# Mutating a minibinder against a NifU N-terminal domain

The starting design was a 92-residue helical minibinder that lay with its first helix against the target, a NIF system FeS cluster assembly NifU N-terminal domain-containing protein from Campylobacterota. All structures and binding effects described here were computed, and none was tested experimentally.

Target sequence: MTMDAQVIEHMMNPKNYGSLPGTNAEGMGKNPENGEKVAIYMRVETDEEEPYIGDIKFQAIGCTTTVVAGSMLTEEAKGLNLNGAYNLVDATMKLLEKLPAEDAACSEMVALAIKAAVDTYVKRQEDPSYPVITYQVANSCVPKEENKEEGK

Starting binder sequence: HKPSSSEDLEEKKAKARELLKLFRVVVIIRLIIFELRAEENSGNEDEVRRLERRFYRWVKDFFDDFERMLEEIGYTEEILEEARRWLESILN

The two are predicted to dock like this:
Amino acid sequence: MTMDAQVIEHMMNPKNYGSLPGTNAEGMGKNPENGEKVAIYMRVETDEEEPYIGDIKFQAIGCTTTVVAGSMLTEEAKGLNLNGAYNLVDATMKLLEKLPAEDAACSEMVALAIKAAVDTYVKRQEDPSYPVITYQVANSCVPKEENKEEGK
Amino acid sequence: HKPSSSEDLEEKKAKARELLKLFRVVVIIRLIIFELRAEENSGNEDEVRRLERRFYRWVKDFFDDFERMLEEIGYTEEILEEARRWLESILN
């Protein structure tokens, strides 16, 4: 019963939209074909020596579907430990195969941005100056020089 | 009478197509959540069945909401059938 109301709320009043001051984990997912992007801002906290996502926000340049995906996935990510966050990303990427490729890019950007934020946090534990990681969606990668075996 | 039916129809089709995209993404994200929760509870068959019943009930209710939203847009037939076939393909 309440589950349906929460889903409608994501459609009408997205959760976690905006920026978050005092972050220690940030990441970005980009779709280079159309200029769309998602930024993730996280505060990783520690409970009894285990890091977890204490708070998370996102901003997006994209369609309504991107904002809804951001709302739902960031809300699910909140409170997860880092392994849980990676599992969420992995499950998302696997199940996006059930969408038409053109529809999958919006959710892929969000998942990659979350992954980038967690990866940035992990890198910054060894190198506090490590730059914010950006990942590009696979479906947006034009089959040109930058996402195929060229790499150059 | 307003005879802009051809442009009006194409606008309605575009809105309905965007709604279908949203419908599919939301269903997939809810499926992701269900599968993660079911795996977390894989040793508790009763809880997995409860999660599954809630998910399928949610899908039915959400599909009814989707149909109502298409009716408000004024373009339903092809889009609604496409959504039904897609649901069957991913939940079967």

The binder's Ile28, Ile29, Ile32 and Leu36 met a largely nonpolar target surface that included Met72, Leu73, Leu88, Ala91 and Leu95. On either side, its Arg24 and Arg37 formed salt bridges with the target's Asp103 and Glu76. The second helix touched the target's N-terminal region, and the third reached its Lys98. Every mutation was made in the binder, and each mutant was built from and compared with the best design so far.

## 1. Positions 29 and 62

Predicted binding after mutating isoleucine 29 to valine and phenylalanine 62 to isoleucine was weaker. Val29 still reached the target's Met72 and Leu73 but no longer Ala69, and Ile62 lost the ring's contact with target Val7. Both smaller side chains gave up nonpolar packing, so either could have been responsible. The starting design was retained.

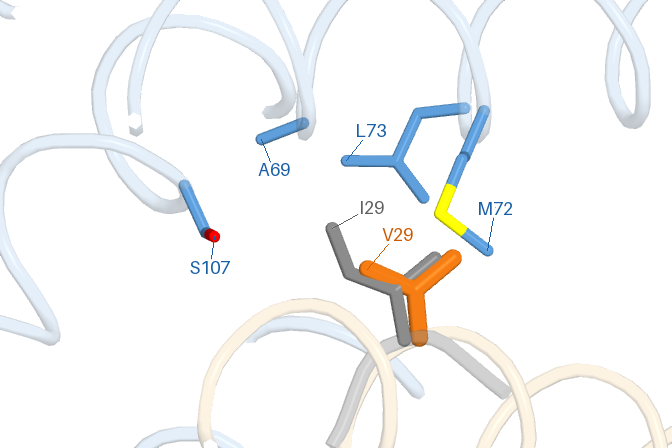
Isoleucine 29 to valine near target Ala69, Met72 and Leu73, with the old side chain gray, the new one orange and target residues blue. Each close-up shows one of several predicted models, with close polar atoms joined by dashes; the description keeps to bonds found in a majority of the models.

## 2. Positions 24 and 54

With arginine 24 changed to serine and arginine 54 to tyrosine, binding was expected to go down sharply. Arg24 had rested on the target's Pro100 and paired with Asp103, whereas short, neutral serine only grazed Leu99 and Asp103. Neither residue at 54 made lasting contact, which made the missing salt bridge the likelier cause. The mutant was discarded.

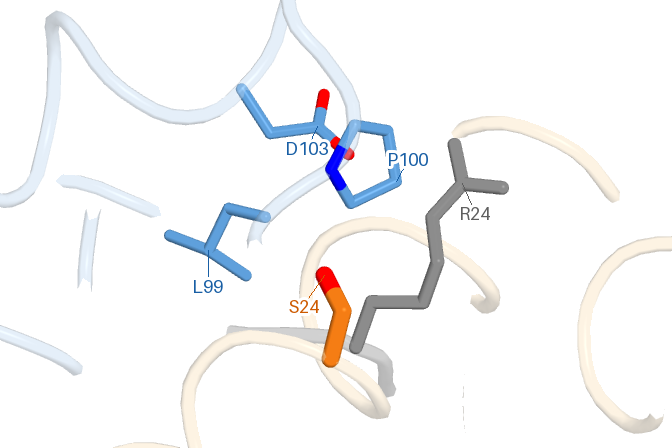
Arginine 24 to serine, with target Leu99, Pro100 and Asp103.

## 3. Positions 32 and 65

Following mutation of isoleucine 32 to arginine and aspartate 65 to methionine, modeled binding was greatly reduced. No reliable complex emerged, so new contacts could not be read. Ile32 had sat against the target's Ala91, Thr92 and Leu95, plausibly a poor place for a long, charged side chain, while Asp65 had lacked a steady partner. Neither mutation was kept.

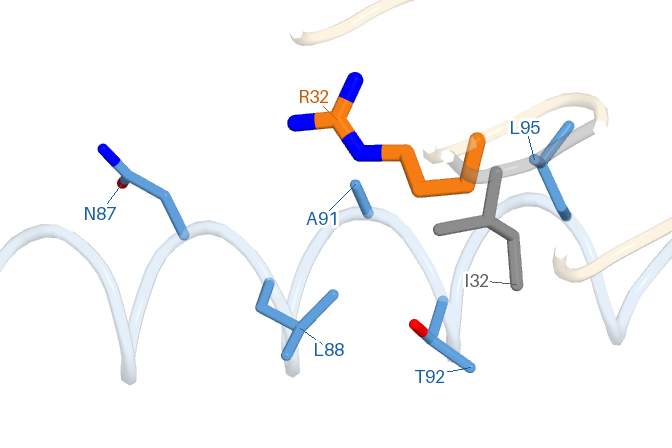
Isoleucine 32 to arginine, with target Ala91, Thr92 and Leu95.

## 4. Positions 24 and 25

Computed binding after mutating arginine 24 to proline and valine 25 to alanine was far weaker, and the binder's placement became uncertain. Proline cannot pair with the target's Asp103 and, lacking a backbone NH, tends to disrupt helices. Alanine also offered less surface to target Thr65, which Val25 had touched. The starting design stayed in place.

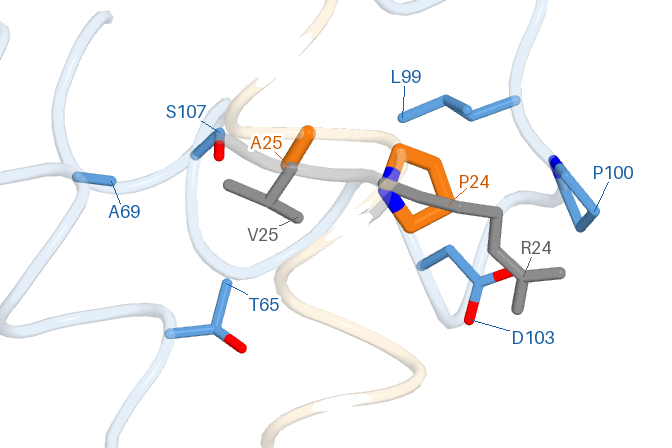
Arginine 24 to proline and valine 25 to alanine, with target Thr65, Pro100 and Asp103.

## 5. Positions 21 and 32

When lysine 21 was changed to arginine and isoleucine 32 to valine, binding was predicted to go up. Arg21 kept the lysine's contact with target Asp103 but not with Thr65. Val32, though one carbon smaller, still met the target's Ala91, Thr92 and Leu95, and the binder's Arg24 gained a contact with Leu99. A closer fit at 32 or a better partner for the acid might explain the gain. This mutant became the best design so far.

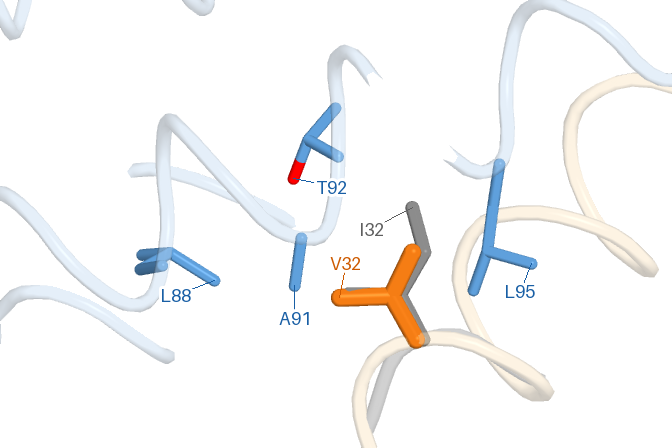
Isoleucine 32 to valine, with target Ala91, Thr92 and Leu95.

## 6. Positions 24 and 65

Following mutation of arginine 24 to valine and aspartate 65 to glutamate, predicted binding was strongly reduced. Val24 touched the target's Leu99 but lost Pro100 and the Asp103 salt bridge. In the best design so far, Asp65 hydrogen-bonded to the backbone of target Met3 and Asp4; the longer glutamate lost those bonds and brought its charge close to the like charge of Asp4. The binder's Trp86 also lost its hydrogen bond to target Lys98. Both mutations were dropped.

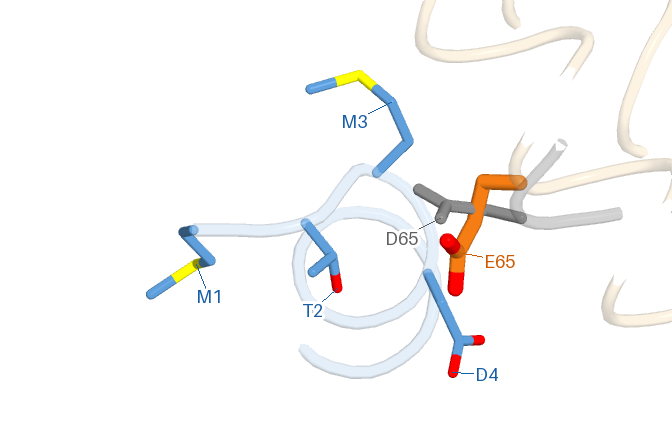
Aspartate 65 to glutamate, with target Thr2, Met3 and Asp4.

## 7. Positions 29 and 31

Modeled binding after mutating isoleucine 29 to valine and leucine 31 to valine was much weaker, with no dependable binding arrangement. Ile29 had contacted the target's Ala69, Met72 and Leu73, and Leu31 its Leu95. Shortening both probably loosened the central packing, and valine also favors helices less than leucine does. The mutant was set aside.

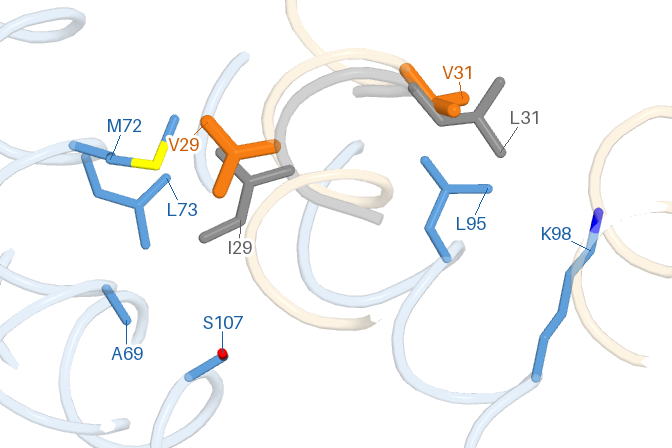
Isoleucine 29 and leucine 31 each to valine, with target Ala69, Met72, Leu73 and Leu95.

## 8. Positions 30 and 61

With arginine 30 changed to methionine and aspartate 61 to leucine, binding was expected to stay roughly flat. Arg30 had lain against the target's Met72; methionine only brushed it and Val7. Leu61 came lightly against target Asp4, and the binder's Asp65 lost its hold on Met3. The added nonpolar groups apparently buried too little surface to help, and they were not carried forward.

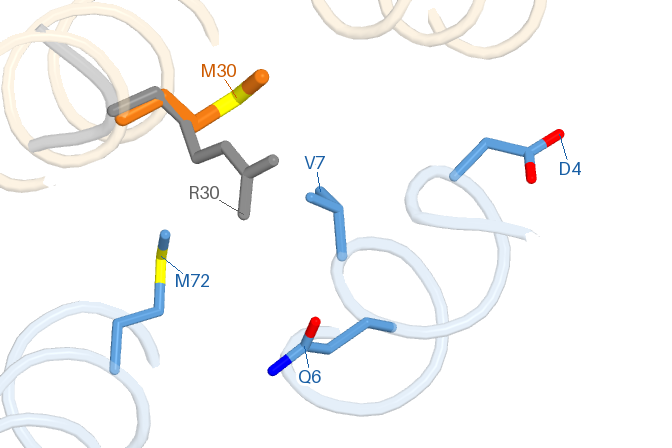
Arginine 30 to methionine, with target Val7 and Met72.

## 9. Positions 22 and 68

Following mutation of leucine 22 to phenylalanine and arginine 68 to alanine, computed binding was reduced. The ring added the target's Val7, Met11 and Thr65 to the leucine's contact with Val68, but the binder's Phe62 came away from target Met3. Position 68 of the binder had no steady partner either way. The ring may have displaced other packing, although the contacts left the cause unclear. The mutant was not kept.

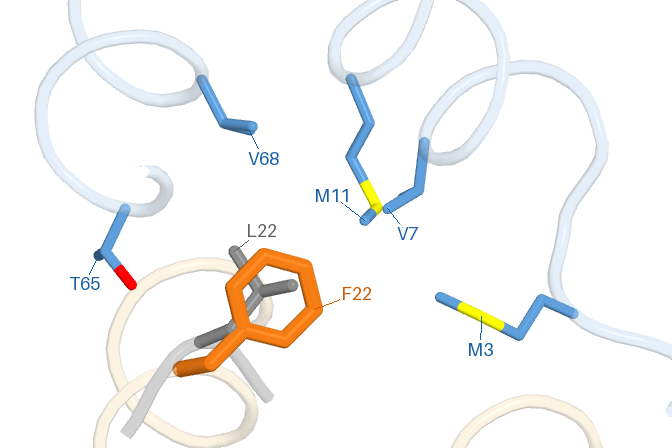
Leucine 22 to phenylalanine, with target Val7, Met11, Thr65 and Val68.

## 10. Positions 25 and 33

Predicted binding after mutating valine 25 to leucine and isoleucine 33 to leucine was weaker. Leu25 reached beyond the target's Thr65 to Val68 and Ala69, and Leu33 still touched Glu76, but the binder's Arg30 left target Met72. Extra bulk at 25 may have propped the helix away, or the altered branching at 33 may have fitted less well. Neither mutation was retained.

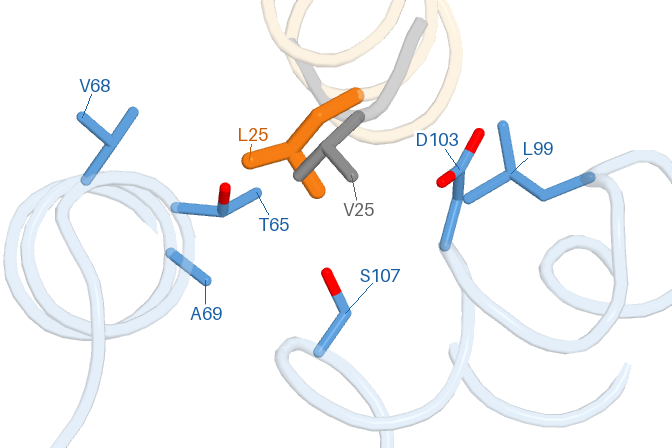
Valine 25 to leucine, with target Thr65, Val68 and Ala69.

## 11. Positions 35 and 86

When glutamate 35 was changed to lysine and tryptophan 86 to isoleucine, binding was predicted to go down steeply. Glu35 had rested on the target's Leu95, while Trp86 had covered Leu99 and hydrogen-bonded to the Lys98 backbone. Neither replacement held a contact, and isoleucine has no side-chain donor for such a bond. The binder's Ile90 gained a backbone hydrogen bond to Lys98, but its Arg21, Ile28 and Ile29 all lost packing. The mutant was discarded.

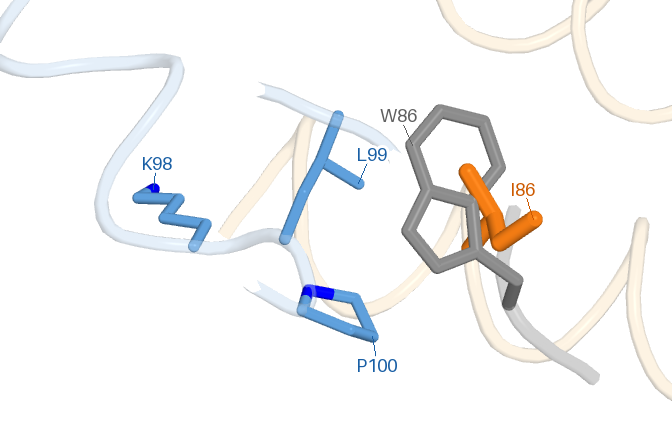
Tryptophan 86 to isoleucine, with target Lys98, Leu99 and Pro100.

## 12. Positions 33 and 36

Following mutation of isoleucine 33 to leucine and leucine 36 to alanine, modeled binding was greatly reduced, and the complex could not be predicted with confidence. Leu36 had spanned the target's Asn87, Leu88 and Ala91, a patch that a methyl group could hardly cover. Since Leu33 had accompanied a milder loss in mutant 10, the truncation was the stronger suspect. Both mutations were dropped.

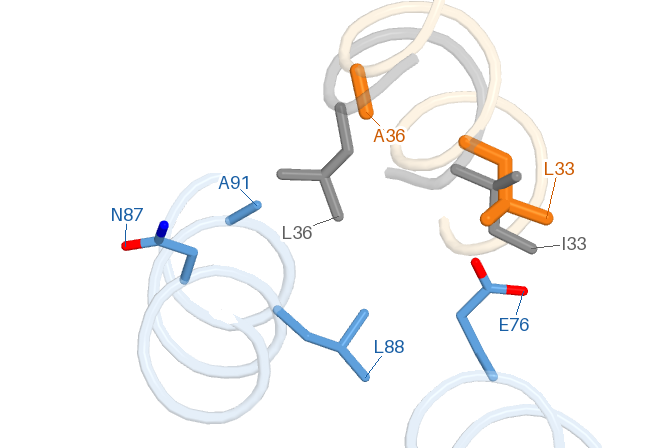
Isoleucine 33 to leucine and leucine 36 to alanine, with target Glu76, Asn87, Leu88 and Ala91.

## 13. Positions 29 and 32

Computed binding after mutating isoleucine 29 to tryptophan and valine 32 to leucine was far weaker. Trp29 kept the isoleucine's partners and added the target's Thr92, which Leu32 no longer touched. The binder's Val26 and Arg30 separated from target Met72, and its Leu36 from Leu88. This pattern suggested that the larger pair overfilled the center and lifted its neighbors. The best design so far was unchanged.

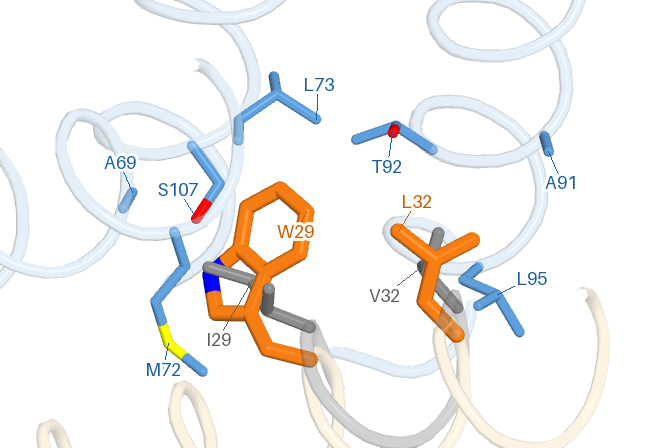
Isoleucine 29 to tryptophan and valine 32 to leucine, with target Met72, Leu73, Thr92 and Leu95.

## 14. Positions 37 and 69

With arginine 37 changed to valine and methionine 69 to alanine, binding was expected to go up. Val37 gave up the salt bridge to the target's Glu76, and the binder's Ala69 traded packing on target Met3 for a faint touch on Asp4. The contacts did not explain the gain, though an exposed salt bridge can be worth little because water competes for both charges. This mutant became the best design so far.

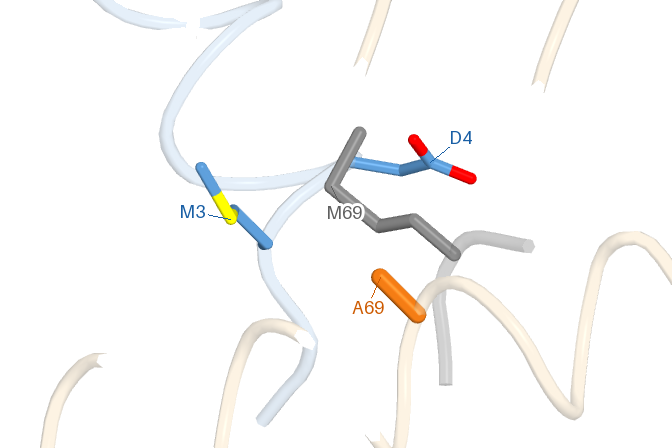
Methionine 69 to alanine, with target Met3 and Asp4.

## 15. Positions 32 and 33

Following mutation of valine 32 to asparagine and isoleucine 33 to arginine, predicted binding was sharply reduced. Asn32 hydrogen-bonded to the target's Thr92 while still lying against Ala91 and Leu95. Arg33 touched target Glu76, as isoleucine had, without forming a salt bridge. One hydrogen bond probably could not repay the cost of taking these polar groups out of water. The mutant was not carried forward.

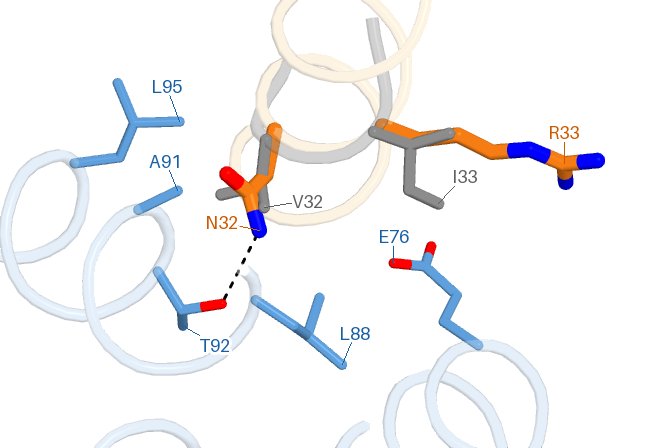
Valine 32 to asparagine and isoleucine 33 to arginine, with target Glu76, Ala91, Thr92 and Leu95.

## 16. Positions 18 and 62

Modeled binding after mutating glutamate 18 to proline and phenylalanine 62 to methionine was weaker. Position 18 made no lasting target contact in either form, but proline could have strained the first helix. Flexible Met62 touched the target's Val7 in place of Met3, perhaps packing less firmly than the ring. Neither mutation was kept.

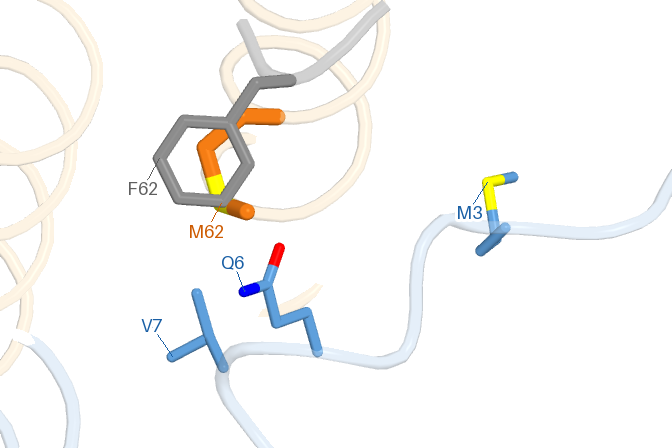
Phenylalanine 62 to methionine, with target Met3 and Val7.

## 17. Positions 21 and 86

When arginine 21 was changed to proline and tryptophan 86 to arginine, binding was predicted to go down markedly, and no trustworthy placement was found. Arg21 had by now formed a salt bridge with the target's Asp103, which proline could not replace. Arginine at 86 could donate hydrogen bonds but was probably a poor substitute for the ring against target Leu99. The mutant was set aside.

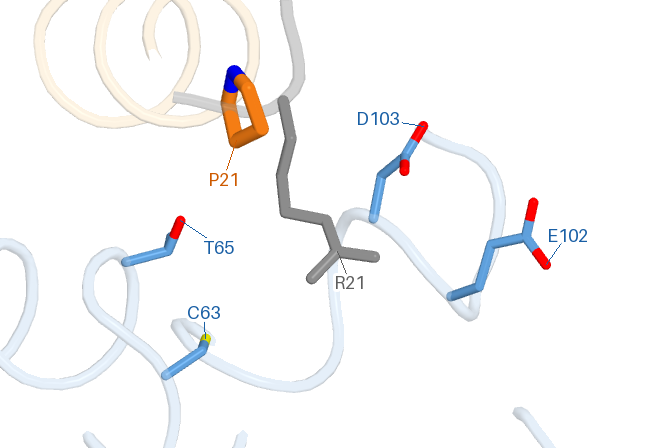
Arginine 21 to proline, with target Thr65, Glu102 and Asp103.

## 18. Positions 22 and 66

Following mutation of leucine 22 to tryptophan and phenylalanine 66 to leucine, computed binding was reduced. Trp22 kept the target's Val68, exchanged Val7 for Met11 and hydrogen-bonded to Thr64. Leu66 lost the ring's contact with target Met3. Either that loss or a poor fit for an aromatic residue at 22 could have outweighed the new bond. The mutant was discarded.

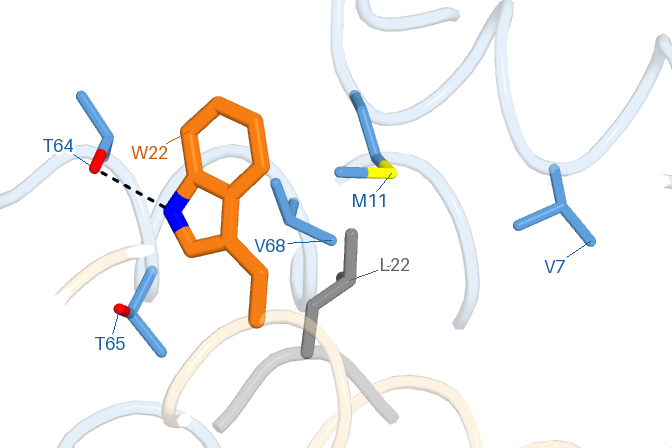
Leucine 22 to tryptophan, with target Val7, Met11, Thr64 and Val68.

## What the target favored

The best design overall was mutant 14, which carried lysine 21 to arginine, isoleucine 32 to valine, arginine 37 to valine and methionine 69 to alanine. Its interface was modeled with confidence, and its predicted binding was far stronger than that of the starting design.

Final binder sequence: HKPSSSEDLEEKKAKARELLRLFRVVVIIRLVIFELVAEENSGNEDEVRRLERRFYRWVKDFFDDFERALEEIGYTEEILEEARRWLESILN

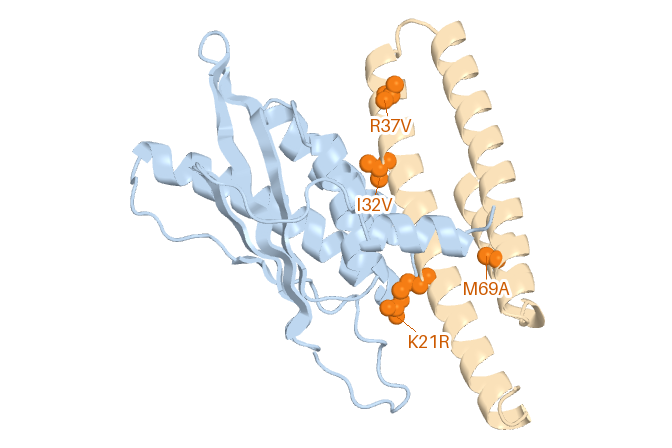
The whole final complex, with the target pale blue, the binder pale orange and side chains that differ from the start as orange spheres.

Because mutations came in pairs, individual preferences remained inferences. The predictions favored medium-sized aliphatic side chains along the binder's first helix: Leu22 against the target's Val7 and Val68, Val25 against Thr65, Ile29 against Ala69, Met72 and Leu73, Val32 against Ala91, Thr92 and Leu95, and Leu36 against Leu88 and Ala91. The binder's Ile28, Leu31 and Ile33 completed this surface.

Around that center, the predictions favored arginines at 21 and 24 facing the target's Asp103, tryptophan at 86 against Leu99 and the Lys98 backbone, and phenylalanines at 62 and 66 on Met3. The salt bridge to target Glu76 appeared dispensable. They disfavored polar or charged residues at 32, prolines in the first helix, extra bulk at 22, 25 and 29, and shorter side chains at 29, 31 and 36. A close fit appeared to matter more than reaching additional target residues.